Scientist: The target is a MoaD/ThiS family protein from Desulfarculaceae.

Target sequence: MRVELSQAFEKAAGVPCLDISLPGPVSLRELLELLARERAFFAKYLSYQDDALLGAHLSVFCAGRLLKLDDAVDDGDTVKLFLPVTGG

Starting minibinder sequence: SRNMRYITRLNLIAQRLPDEFSAMVLAVLEAVDSGDEKKMRNAGRKQSKKAKGALKRFLKKHSGSAEDARIAQALREFIALTQEIAAN

Modelled complex:
């Protein structure tokens, strides 16, 4: 699957996107755990355990729909992340 | 920055809206993330018009519940925000 990054994160990460292999569907919560393994920057989003807390700091869209933490993504999906802040 | 605050406000609005309205929020998020003032004004104007129509149709089909009132309020906040963005 492909994770497309907002411009602020793209500058910090040095890449416009991340590719992650999924053996089967995972929740957005699980995807964030995988992203944190790829980049330590994502580890801070693991502390937001409900959708309202996460939504203040990160929005994730798939196929034009906002994903909730318990929504599934699969290996063929592309998601877009919108991050309003760096490091706060 | 102003644009980071727009992204935060858009993220919070998206969390309060049913999936059928997510595409309007995404269009504004992409424009704000681009940093292009003309794209932002155009998206703000276009999505404000779409959201006004969506709110009118929503109120016609939905009434009485606290949840419907919360959704209508989120749409009104989206309209106001997109008008603010369009005015820049």
């Amino acid at each position: 699957m492909r994770v497309e990054l907002s411009q602020a994160f793209e500058k910090a990460a040095g890449v416009p996107c991340l590719d992650i292999s999924l053996p089967g569907p995972v929740s957005l919560r699980e995807l964030l755990e995988l992203l944190a393994r790829e980049r330590a920057f994502f580890a801070k989003y693991l502390s937001y355990q409900d959708d309202a807390l996460l939504g203040a700091h990160l929005s994730v869209f798939c196929a034009g729909r906002l994903l909730k933490l318990d929504d599934a993504v699969d290996d063929g999906d592309t998601v877009k992340l919108f991050l309003p802040v760096t490091g706060g | 920055s102003r644009n980071m605050r727009y992204i935060t406000r858009l993220n919070l609005i998206a969390q309060r809206l049913p999936d059928e309205f997510s595409a309007m929020v995404l269009a504004v998020l992409e424009a704000v993330d681009s940093g292009d003032e003309k794209k932002m004004r155009n998206a703000g104007r276009k999505q404000s018009k779409k959201a006004k129509g969506a709110l009118k149709r929503f109120l016609k089909k939905h009434s009485g519940s606290a949840e419907d009132a919360r959704i209508a309020q989120a749409l009104r906040e989206f309209i106001a925000l997109t008008q603010e963005i369009a005015a820049n």

Colleague: Every structure and binding effect we discuss is computed, not measured.

Scientist: What does L29F do in the first trial?

Colleague: It is predicted to impair binding severely. Binder Leu29, on helix 2, rests against target Phe61 and Phe82, whereas the phenylalanine version cannot be placed reliably on the target. The larger, rigid ring may fit that aromatic patch less easily.

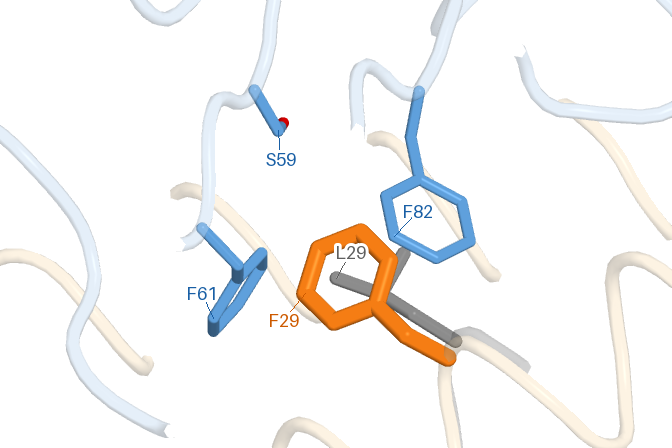
L29F is shown near target Ser59, Phe61 and Phe82, with the old side chain gray, the new one orange and target residues blue. Throughout, dashed lines are the polar contacts of just the one model drawn; the text counts only contacts that most of the models share.

Scientist: And A14S, on helix 1?

Colleague: Computed binding goes down sharply. Both alanine and serine only graze target Phe61 and Leu66, so the contacts don't explain it. A hydroxyl may be costly to bury beside those hydrophobic groups.

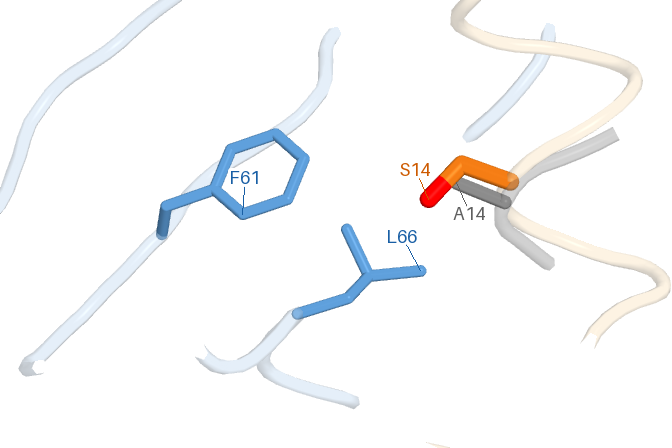
A14S is shown beside target Phe61 and Leu66.

Scientist: What about Q15N/A27P/L81V?

Colleague: That design is predicted to bind worse. Binder residue 15 still meets target Gly55, and positions 27 and 81 have no lasting target contact. Binder Met4 gains target Ala8, while binder Ser22 loses target Arg65. Proline could distort helix 2, but its effect isn't isolated.

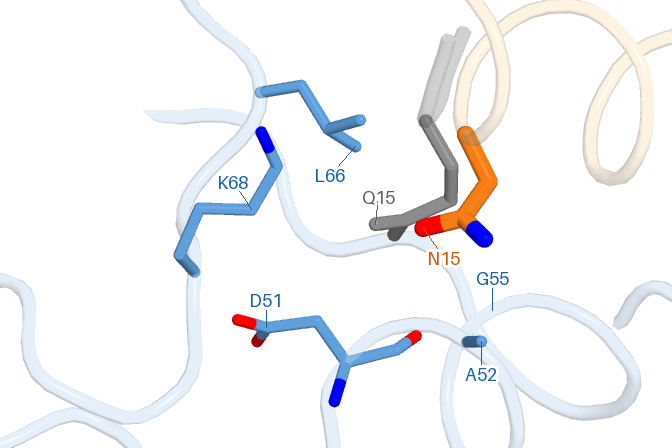
Q15N is shown with target Gly55, Leu66 and their neighbors.

Scientist: How does S34H fare?

Colleague: It is predicted to weaken binding. Binder Ser34 brushes target Gln7, and His34 hydrogen-bonds to it through its own backbone. Helix 1 trades several contacts, and binder Glu30 loses its salt bridge to target Lys80, so the losses may outweigh the gains.

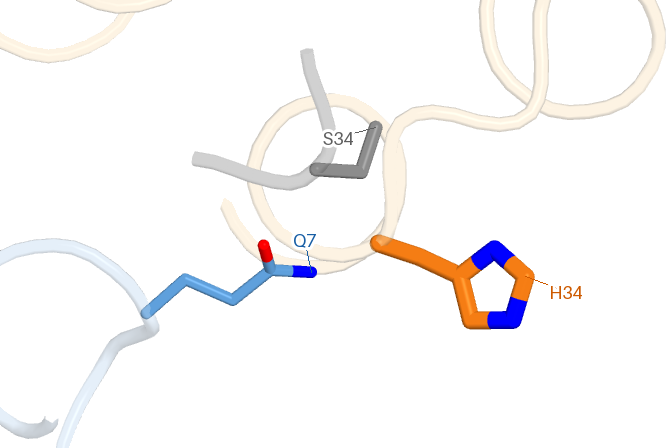
S34H is shown next to target Gln7.

Scientist: What happens with T8I?

Colleague: Computed binding is essentially unchanged, so the starting sequence remains the working design. Either side chain leans from helix 1 onto target Pro84, suggesting that the hydroxyl is dispensable. Binder Met4 picks up target Thr86, while binder Asp19 loses its salt bridge to target Arg65.

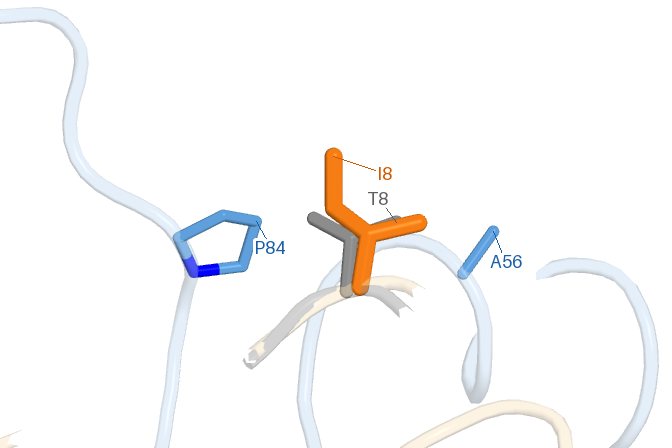
T8I is shown with target Ala56 and Pro84.

Scientist: And N11S/L29Y/D33L together?

Colleague: The combination is predicted to be very damaging. In the working design, Asn11 hydrogen-bonds to target Ser59, Leu29 meets the target's phenylalanine pair, and Asp33 hydrogen-bonds to the backbone of target Gln7. With all three replaced, no dependable complex emerges, and the blame can't be apportioned.

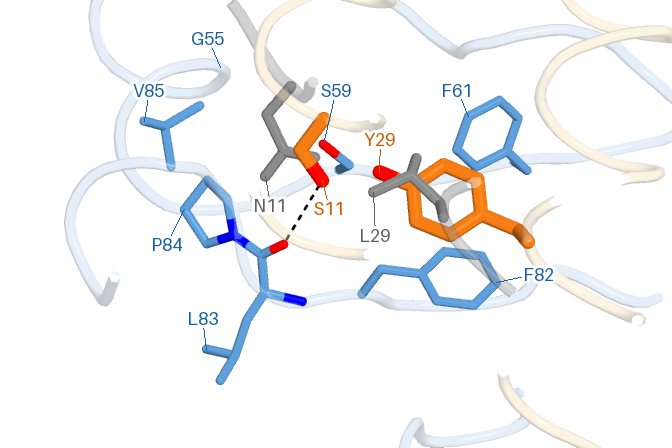
N11S/L29Y is shown with target residues including Ser59, Phe61 and Phe82.

Scientist: What does N11H/L12T/S22K give?

Colleague: It is predicted to bind far worse. The original binder residues touch target Ser59, Ala56 and Arg65, respectively, but the variant's placement is uncertain. Histidine might disrupt the hydrogen bond at position 11, or lysine might repel target Arg65; this trial can't separate those possibilities.

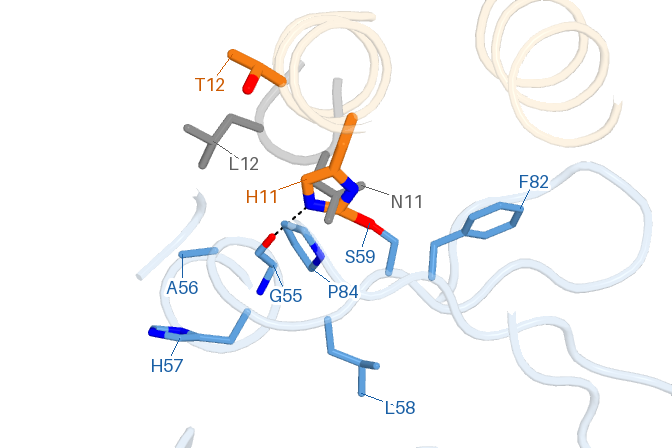
N11H/L12T is shown with target residues including Ala56, Ser59 and Phe82.

Scientist: What about Q15H alone?

Colleague: It is predicted to improve binding, and it enters the working design. Binder Gln15, on helix 1, lies against just target Gly55. His15 also reaches target Leu54 and Leu66, and hydrogen-bonds to the backbone of target Gly55 and Leu58. Imidazole probably suits this spot by combining a flat packing surface with polar nitrogens. Binder Asp19 and Leu26 also gain packing against target Arg65 and Gly64, respectively.

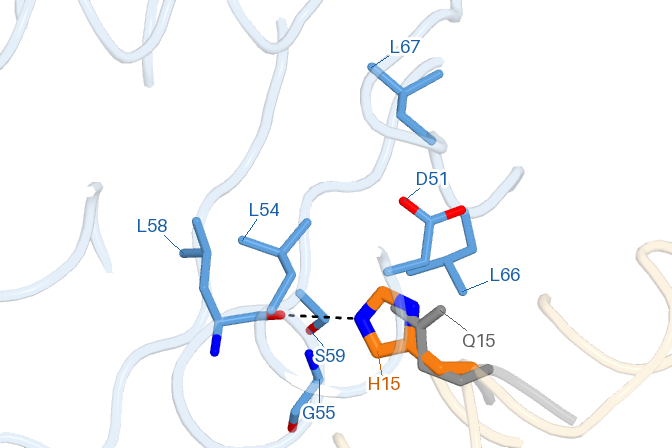
Q15H is shown among target residues including Leu54, Gly55, Leu58 and Leu66.

Scientist: With His15 in place, what does L12T/A23M do?

Colleague: The pair is predicted to be tolerated, without a clear gain, and isn't kept. Binder Leu12 sits against target Gly55 and Ala56, with a hydrogen bond between its backbone and that of Gly55, while Thr12 only skims them. On helix 2, Met23 makes fuller contact with target Gly64 than alanine does. The effects may cancel, or both may be small.

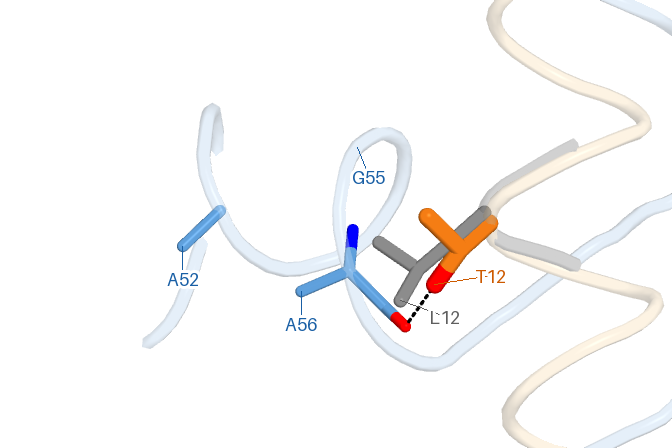
L12T is shown near target Ala52, Gly55 and Ala56.

Scientist: And L12K/S22D?

Colleague: Computed binding goes up, and both substitutions join the working design. Binder Lys12 retains target Ala56 but gives up Gly55. On helix 2, Asp22 keeps serine's contact with target Arg65 and adds target Leu66, including a hydrogen bond to its backbone. A carboxylate plausibly suits a backbone amide beside an arginine, though neither substitution is tested alone.

Elsewhere, binder Asp33 gains a salt bridge to target Lys80, binder Met4 reaches target Ala8, and binder Asp19 exchanges packing against target Arg65 for a hydrogen bond through its own backbone.

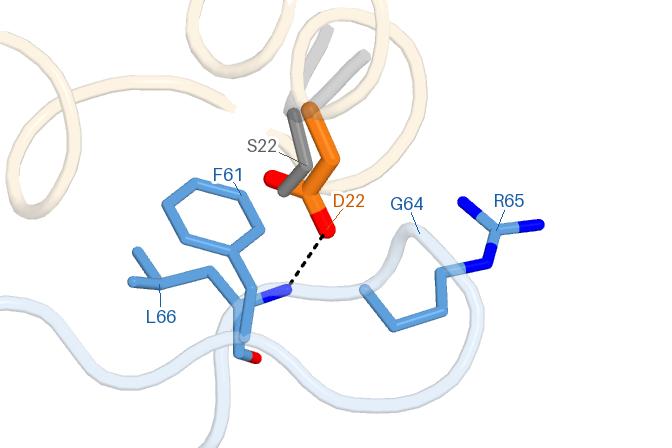
S22D is shown with target Phe61, Gly64, Arg65 and Leu66.

Scientist: How does L26H/T82S compare?

Colleague: It is predicted to bind about equally well, so the working design stands. Binder His26, on helix 2, keeps leucine's contacts with target Phe61 and Phe82 but not Gly64. The binder's position 82, on helix 4, stays out of the interface. Binder Glu30 gains a salt bridge to target Lys80, perhaps offsetting the loss of binder Asp19's hydrogen bond.

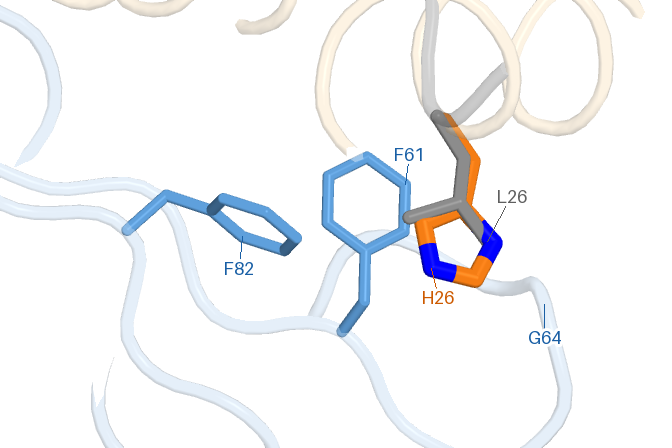
L26H is shown against target Phe61, Gly64 and Phe82.

Scientist: What comes of A23G/L26F/D33E?

Colleague: It is predicted to weaken binding greatly. The binder shifts to another target surface: residue 26 leaves the phenylalanine pair for target Phe9, Phe41 and Tyr45, and residue 33 leaves target Ser6, Gln7, Lys80 and Phe82 for Arg39 and Ala40. Binder Gly23 loses alanine's faint contact with target Gly64. The bigger side chains may fit the original site poorly, or glycine may loosen helix 2.

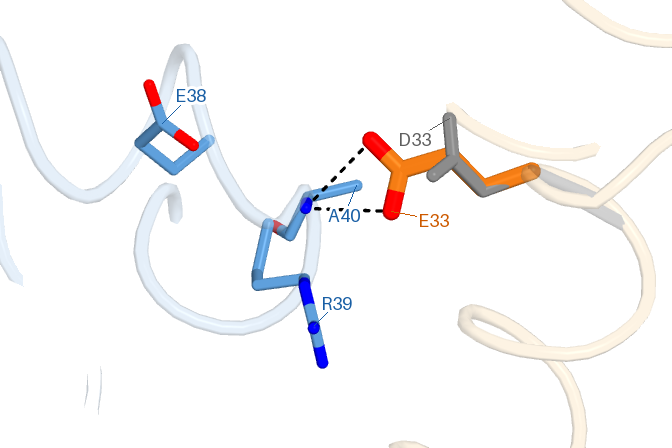
D33E is shown near target Glu38, Arg39 and Ala40, with the old binder laid onto the new pose.

Scientist: And T8E/K12F?

Colleague: Computed binding holds about level, and neither is carried forward. Binder Glu8 meets target Pro84, which Thr8 now only grazes, while binder Phe12 has less contact with target Ala56 than lysine does. Binder Asp19 again loses its hydrogen bond. Both substituted positions seem to accept varied chemistry.

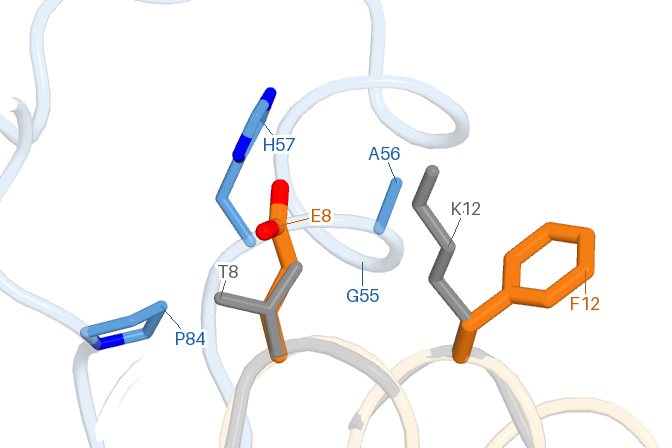
T8E/K12F is shown with target Gly55, Ala56, His57 and Pro84.

Scientist: What about S1D/D19G/L26H?

Colleague: This set is predicted to strengthen binding, and all three enter the working design. Binder residue 1, in a loop, has no stable target contact either way, and Gly19 drops the hydrogen bond to target Arg65. Binder His26 again lies on the phenylalanine pair, and Glu30 again bridges to target Lys80. Since L26H/T82S is predicted to be neutral, S1D or D19G may contribute, but the contacts don't show how.

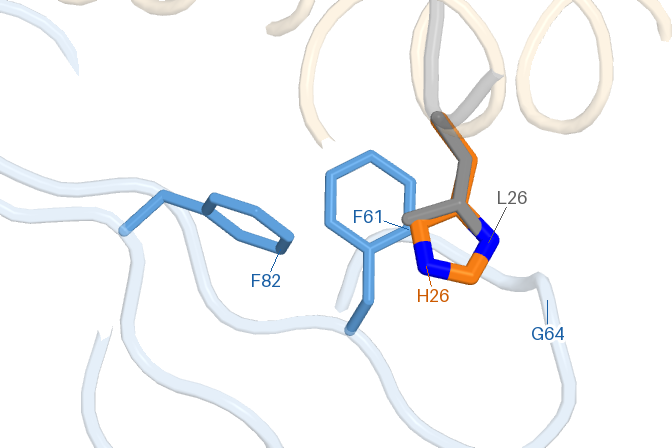
L26H is shown with target Phe61, Gly64 and Phe82.

Scientist: What is the effect of N11Q/D22Y/E30Q?

Colleague: Computed binding goes down steeply. In the working design, Asn11 hydrogen-bonds to target Ser59 and the backbone of Phe82, Asp22 bonds to the backbone of target Leu66, and Glu30 pairs with target Lys80. The variant has no trustworthy bound arrangement. Lengthening the amide and removing two negative charges could each contribute.

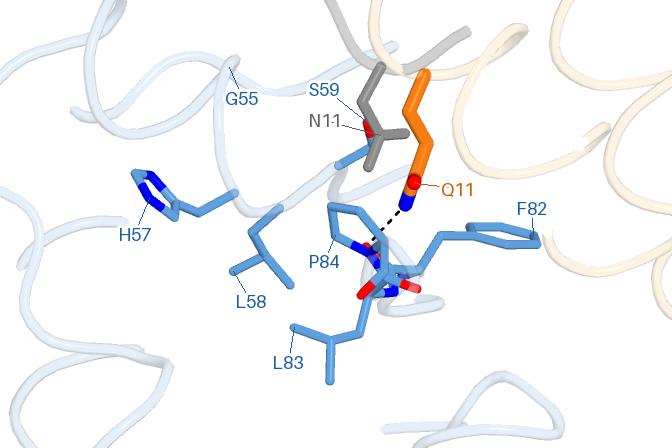
N11Q is shown with target residues including Leu58, Ser59 and Phe82.

Scientist: And L29Y/S34V?

Colleague: The pair is predicted to impair binding and isn't kept. Binder Tyr29 retains the phenylalanine pair and hydrogen-bonds to target Ser59, which binder His15 now also bonds to. Binder Val34, like serine, hardly reaches target Gln7. However, binder Asn11, His26 and Glu30 lose packing against target Ser59, Phe82 and Lys80, respectively. Tyrosine may crowd its neighbors, though valine could share the blame.

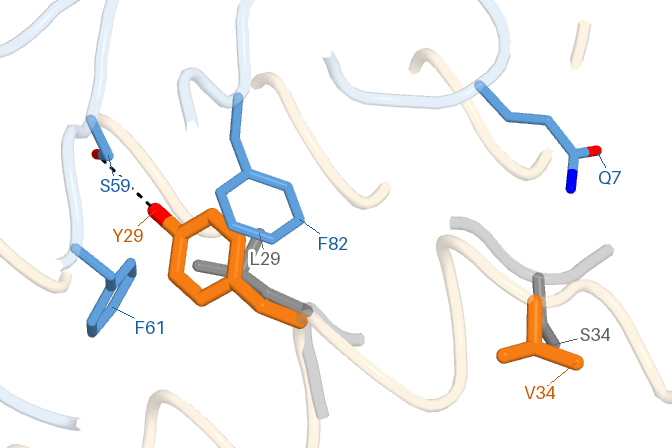
L29Y/S34V is shown with target Gln7, Ser59, Phe61 and Phe82.

Scientist: Which design is best overall?

Colleague: The one carrying S1D/L12K/Q15H/D19G/S22D/L26H. It is predicted to bind far better than the start, with a confidently modelled interface.

Its sequence is: DRNMRYITRLNKIAHRLPGEFDAMVHAVLEAVDSGDEKKMRNAGRKQSKKAKGALKRFLKKHSGSAEDARIAQALREFIALTQEIAAN

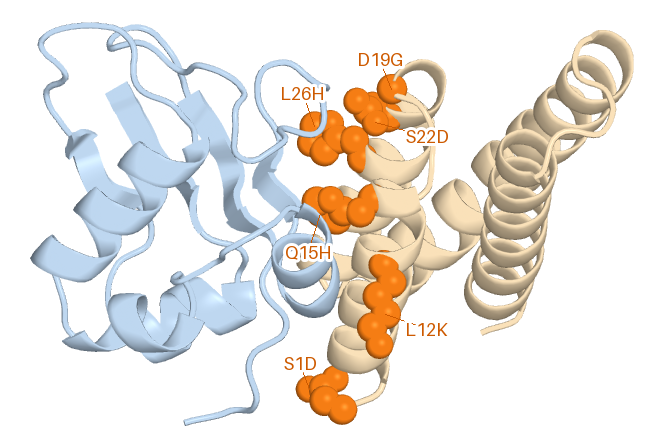
The whole final complex is shown with the target pale blue, the binder pale orange and side chains that differ from the start as orange spheres.

Scientist: So what does this target want from a binder?

Colleague: The predictions favor two helices that combine compact packing with hydrogen bonds to the target's backbone. On helix 1, that means Asn11 at target Ser59 and Phe82, and His15 among target Leu54, Gly55, Leu58 and Leu66. Q15H is the only predicted gain traced to a single substitution. Hydrophobic binder Met4 and Ile7 cover target Pro84, though neither is varied.

On helix 2, they favor leucine at 29 and leucine or histidine at 26, facing target Phe61 and Phe82. Acidic binder residues flank that patch: Asp22 by target Arg65 and Leu66, and Glu30 and Asp33 at target Lys80.

Binder positions 8 and 12 look permissive. The predictions disfavor aromatic rings at 29, serine at 14 and histidine at 34. They also argue against replacing Asn11 or Asp33, or introducing Phe26 or Pro27, although that evidence comes only from combined substitutions.